# A nanobody against a PemK/MazF family toxin

The target is a type II toxin-antitoxin system PemK/MazF family toxin from Actinomycetes, or possibly one domain of it: MQYAVEVDGEPDPGEVVWGWVPYEDDPTRGKDRPVLLLAHHDSEWVGLMLSSQDHTRDPEREARHGRHWMDVGAGGWDREGRPSEVRLDRLLRLDDASIRREGAALPRPVFDQVVARAKQFHDLG

The starting binder is a nanobody (VHH): QLQLVESGGGLVQAGGSMRLSCAASRNVGGMRVGWHRQAPGKQRELVAKILGDSASYADSVKGRFTISRDNTKNTVYLQMNSLKVEDTAVYYCAAETVLTGKTYWGQGTQVTVSS

Numbering runs sequentially along each chain, without an antibody scheme. The site spans target strands bearing His41, Glu44, Val46 and Arg93, nearby loops, and the C-terminal tail, His122 to Gly125. The binder's CDR1 meets target Asp123, CDR2 lies over the strands, and CDR3 pairs with the tail backbone at Leu124. All structures and binding effects here are model predictions, not experimental findings.

Each candidate is made from, and compared with, the incumbent, the best design so far.

## CDR1 and CDR3 against the strands and tail

When phenylalanine in place of binder Arg32 is modeled, the complex is greatly stabilized. The arginine only grazes target His41 and Val46, whereas the ring packs against both and against Arg93. Nearby, binder Leu51 gains contact with target Leu91, and binder Lys49 gains a salt bridge to target Asp42, though it also comes close to the like-charged Arg93. A neutral ring probably suits this partly hydrophobic patch better than another positive charge. This candidate becomes the incumbent.

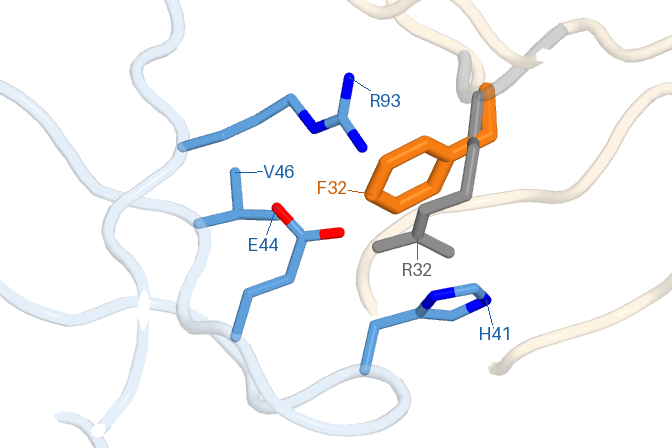
Phenylalanine (orange) in place of binder Arg32 (gray), with target His41, Glu44, Val46 and Arg93 in blue. Dashes in these pictures mark polar contacts in a single prediction; the text goes by what most predictions agree on, which may be fewer bonds.

In the candidate with tyrosine in place of binder Met31, the predicted interaction is much weaker. Methionine rests against target Asp123, and with tyrosine the binder cannot be placed reliably. A rigid ring may not fit where a flexible chain does. Met31 stays.

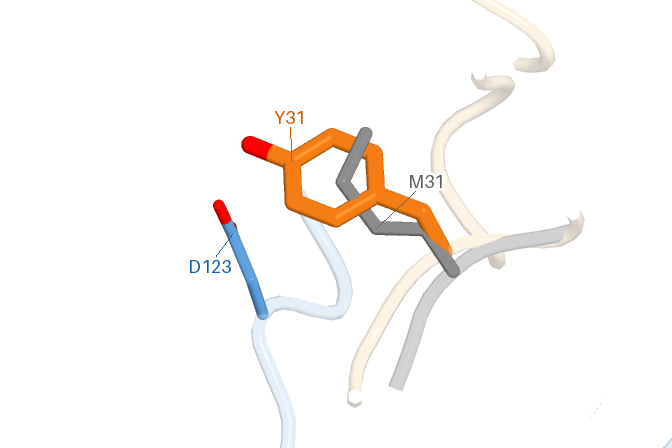
Tyrosine in place of binder Met31, laid onto the incumbent's pose beside target Asp123.

Within the binder, lysine in place of Leu99 sharply decreases predicted affinity. The leucine packs against target Leu38 and Leu124 and shares a backbone hydrogen bond with the latter. The lysine candidate has no dependable pose, plausibly because a charge is costly among these leucines. Leu99 stays.

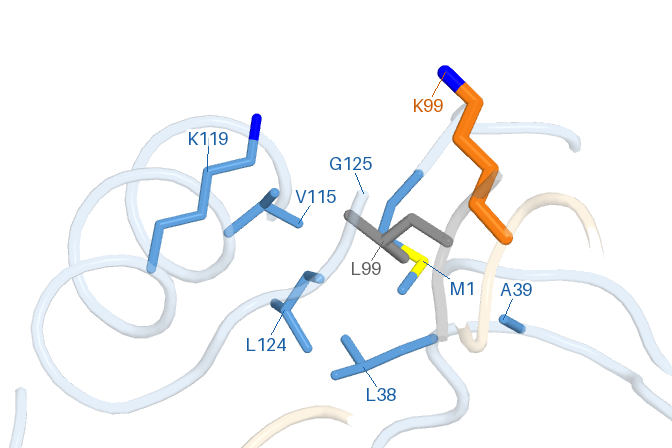
Lysine in place of binder Leu99, with target residues including Leu38, Val115, Lys119 and Leu124.

Owing to phenylalanine in place of binder Val98, the modeled complex weakens greatly. Valine sits against target Val46 and Leu124, also pairing with the Leu124 backbone. No convincing arrangement emerges with phenylalanine, and since both side chains are hydrophobic, size or shape is the likely problem. The edit is dropped.

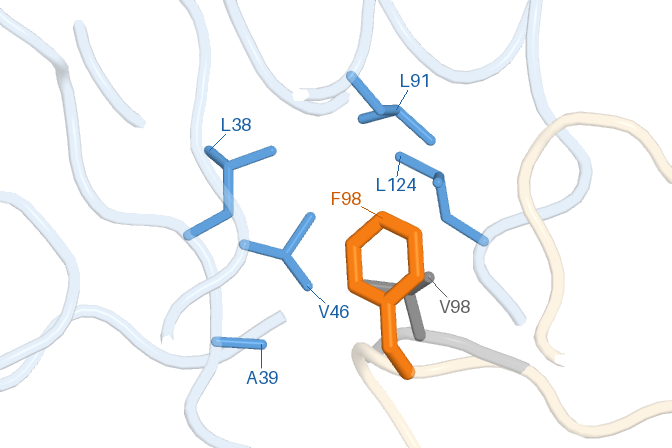
Phenylalanine in place of binder Val98, with target Leu38, Ala39, Val46, Leu91 and Leu124.

## CDR2 and CDR1 around the target's charged residues

When aspartate in place of binder Lys49 is modeled, the complex is essentially unaffected. Lysine hydrogen-bonds to target His41 and forms salt bridges with Asp42 and Glu44, but lies near the positive Arg93. Aspartate pairs with that arginine instead, while binder Ser56 loses its hydrogen bond to it. The gains and losses seem to cancel, and the incumbent keeps Lys49.

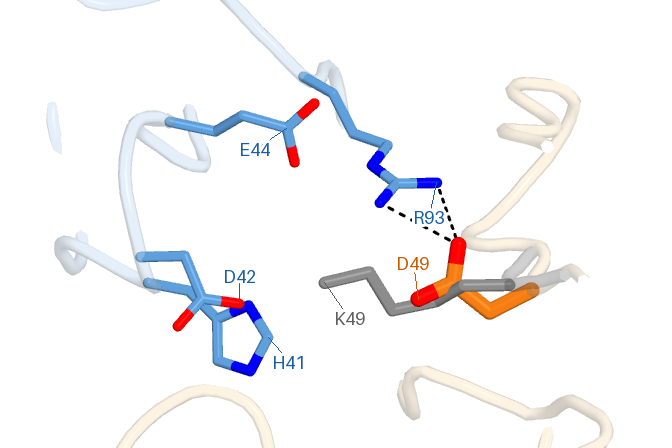
Aspartate in place of binder Lys49, with target His41, Asp42, Glu44 and Arg93.

In the candidate with leucine in place of binder Gly30, the computed interaction is severely weakened. Glycine lightly brushes target Leu91, His122, Asp123 and Leu124, and leucine leaves the binding mode unresolved. There may be little room for a side chain, or the loop may need glycine's backbone freedom. Gly30 stays.

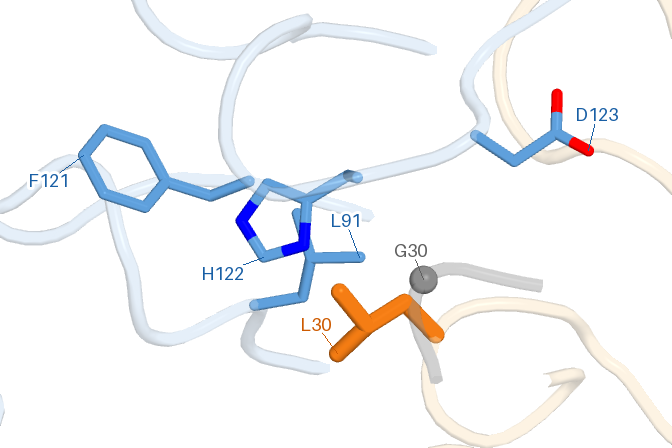
Leucine in place of binder Gly30, with target Leu91, Phe121, His122 and Asp123.

Within the binder, glutamate in place of Lys49 decreases expected affinity. Like aspartate, it trades lysine's partners for a salt bridge to target Arg93, but its carboxylate also lies near target Asp42. Binder Glu96 loses its hydrogen bond and packing with target His41 as well. The longer acid may reach into a repulsion that the shorter one avoids, and it is not kept.

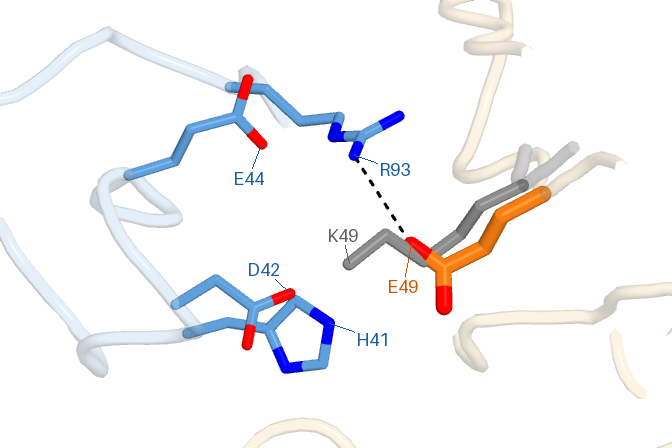
Glutamate in place of binder Lys49, with target His41, Asp42, Glu44 and Arg93.

With tyrosine in place of binder Ser54, the predicted complex weakens greatly. Serine packs against target Arg93 and hydrogen-bonds to it through both side chain and backbone. Tyrosine keeps the packing and backbone bond and adds contact with target Leu92, but gives up the side-chain bond. Binder Phe32, Lys49 and Glu96 also lose contacts with target Arg93, Glu44 and His41, respectively, suggesting that the ring shifts the wider interface. Ser54 stays.

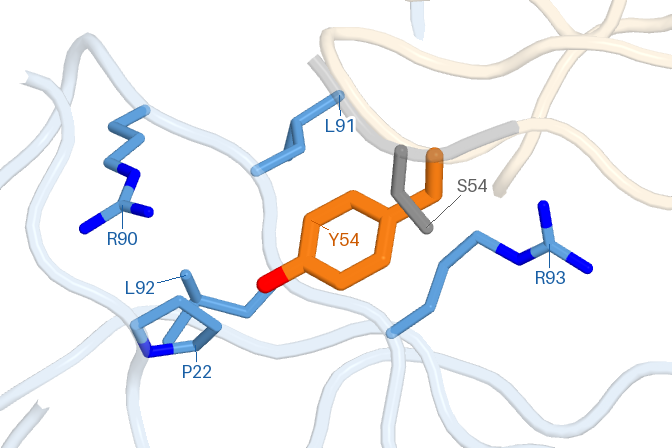
Tyrosine in place of binder Ser54, with target Pro22 and Arg90 through Arg93.

When leucine in place of binder Arg26 is modeled, the complex is destabilized. Arginine forms a salt bridge with target Asp123, while leucine finds no lasting partner. Losing that charge pair probably accounts for the cost, and Arg26 is retained.

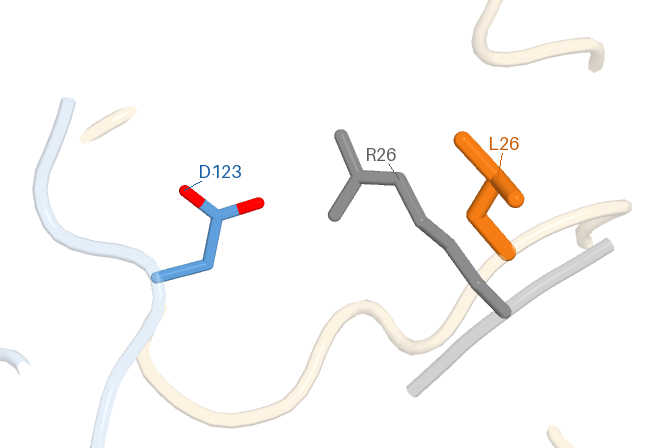
Leucine in place of binder Arg26, with target Asp123.

In the candidate with asparagine in place of binder Phe32, the predicted interaction is far weaker. Without the ring against target His41, Val46 and Arg93, no trustworthy pose emerges. A small polar amide presumably cannot cover the same surface. Phe32 stays.

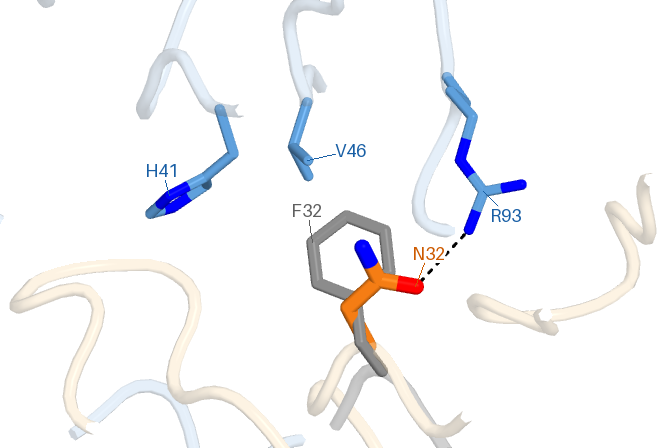
Asparagine in place of binder Phe32, with target His41, Val46 and Arg93.

## Around target His41, Leu91 and the C-terminus

Within the binder, arginine in place of Gly101 increases predicted affinity. Glycine makes no persistent target contact, whereas arginine packs against target His41. Binder Glu96 loses its hydrogen bond to that histidine, but the new packing appears to outweigh it. This candidate, carrying Phe32 and Arg101, becomes the incumbent.

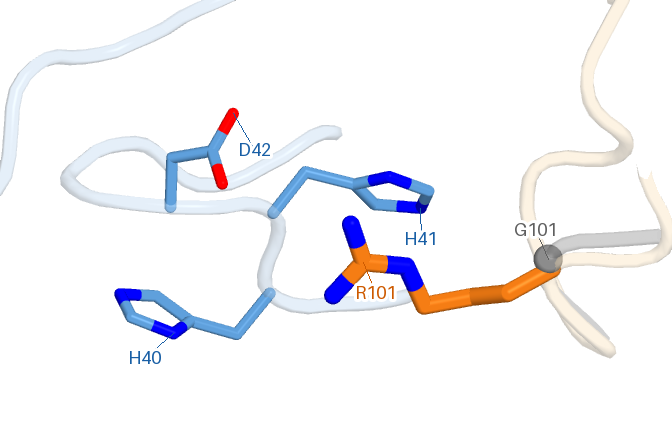
Arginine in place of binder Gly101, with target His40, His41 and Asp42.

Owing to histidine in place of binder Gly30, the modeled complex weakens sharply. Glycine just skims target Leu91 and the tail, and histidine, like leucine, leaves the binder without a reliable placement. Two chemically different side chains faring alike points to a need for glycine's small size or flexibility. The edit is dropped.

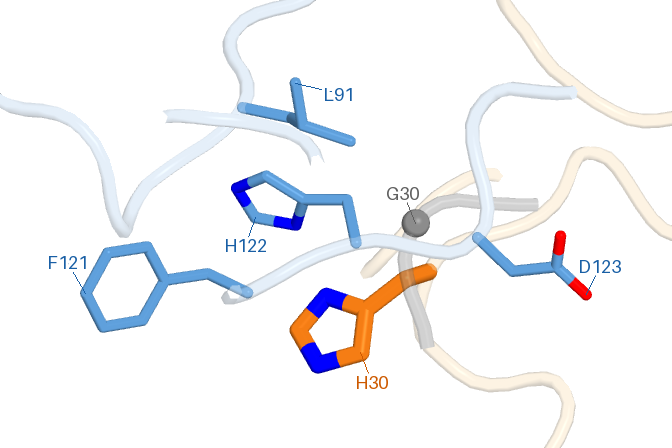
Histidine in place of binder Gly30, with target Leu91, Phe121, His122 and Asp123.

When glutamate in place of binder Lys49 is modeled with Arg101 now present, the complex is strongly destabilized. The salt bridges to target Asp42 and Glu44 give way to one with Arg93 and a hydrogen bond to His41, and the acid again sits near Asp42. Binder Ser54 loses a hydrogen bond to target Arg93, and binder Val98 its backbone bond to target His41. These losses may explain the larger penalty in this background. Lys49 stays.

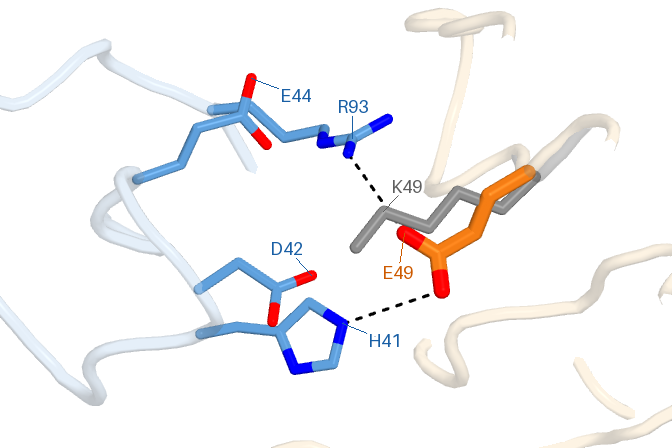
Glutamate in place of binder Lys49, with target His41, Asp42, Glu44 and Arg93.

In the candidate with leucine in place of binder Thr100, the computed interaction is weakened. Both residues lie against target Gly125, so the contacts do not explain the difference. The incumbent keeps threonine.

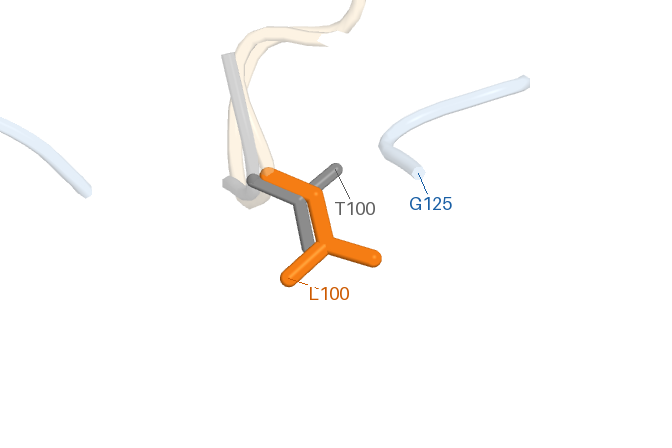
Leucine in place of binder Thr100, with target Gly125.

Within the binder, glutamine in place of Gly52 raises expected affinity. Where glycine has no consistent contact, glutamine hydrogen-bonds to the backbone of target Asp89 and Leu91 and packs against Leu91. An amide can both donate and accept hydrogen bonds, which likely suits this loop well enough to offset a lost backbone bond between binder Gly29 and target Asp123. This candidate becomes the incumbent.

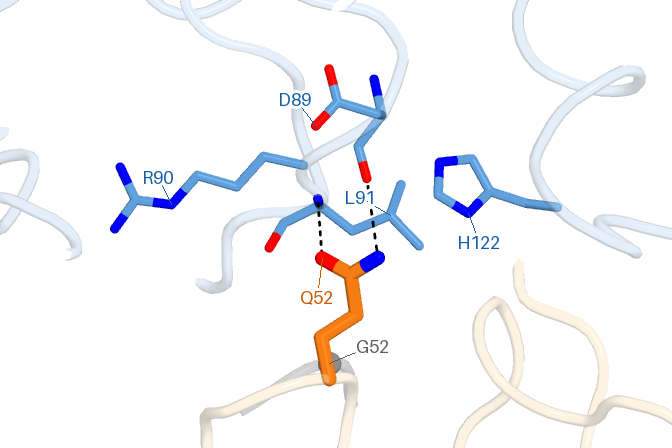
Glutamine in place of binder Gly52, with target Asp89, Arg90, Leu91 and His122.

With lysine in place of binder Arg101, the predicted complex holds about as well as before. In the incumbent, arginine packs against target His41 and now also forms a salt bridge with Asp42. Lysine keeps the packing and exchanges the bridge for a hydrogen bond to the backbone of target His40, apparently an even trade. Arg101 stays.

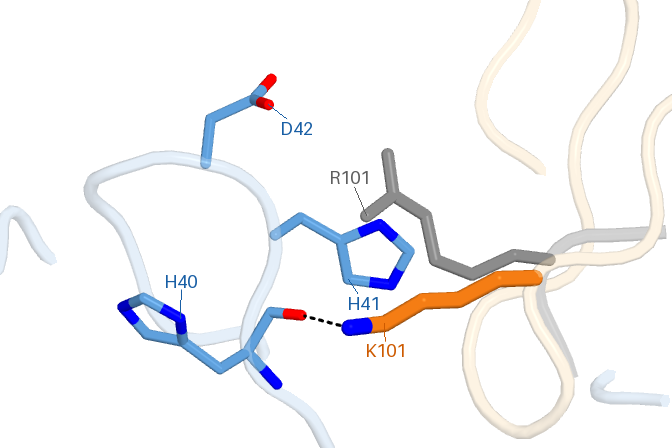
Lysine in place of binder Arg101, with target His40, His41 and Asp42.

## The interface as a whole

The highest-ranked design carries Phe32, Gln52 and Arg101 and is predicted to bind far better than the start, in a confidently modeled complex. Its sequence is: QLQLVESGGGLVQAGGSMRLSCAASRNVGGMFVGWHRQAPGKQRELVAKILQDSASYADSVKGRFTISRDNTKNTVYLQMNSLKVEDTAVYYCAAETVLTRKTYWGQGTQVTVSS

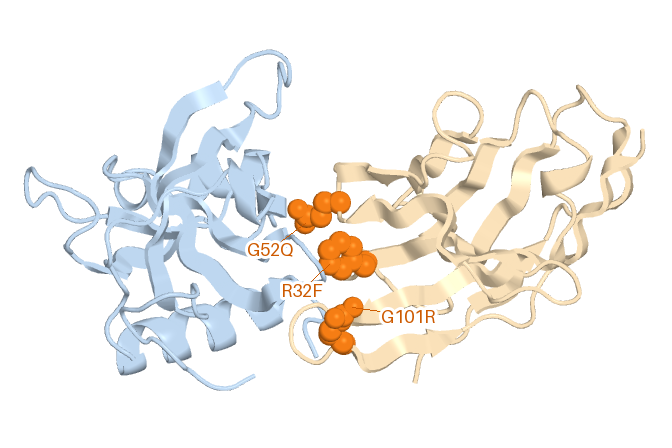
The whole final complex, with the target pale blue, the binder pale orange and the side chains that differ from the start as orange spheres.

The predictions favor a binder with a closely fitted hydrophobic center: phenylalanine at 32 over target His41, Val46 and Arg93, a compact valine at 98, and leucine at 99, the latter two also pairing with the backbone of target Leu124. Binder Leu51 and Thr97 add packing, though neither is varied here.

Around that center, they favor glutamine at binder position 52 for the target's loop backbone, serine at 54 for target Arg93, arginine at 26 for target Asp123, and a long basic side chain at 101 against target His41. Binder position 49 can pair with the target's acids through lysine or with its Arg93 through aspartate.

On the binder, the predictions disfavor glutamate at 49, aromatic bulk at 31, 54 or 98, arginine or asparagine at 32, lysine at 99, and leucine at 26 or 100. They also favor leaving Gly30 alone, however slight its contacts look.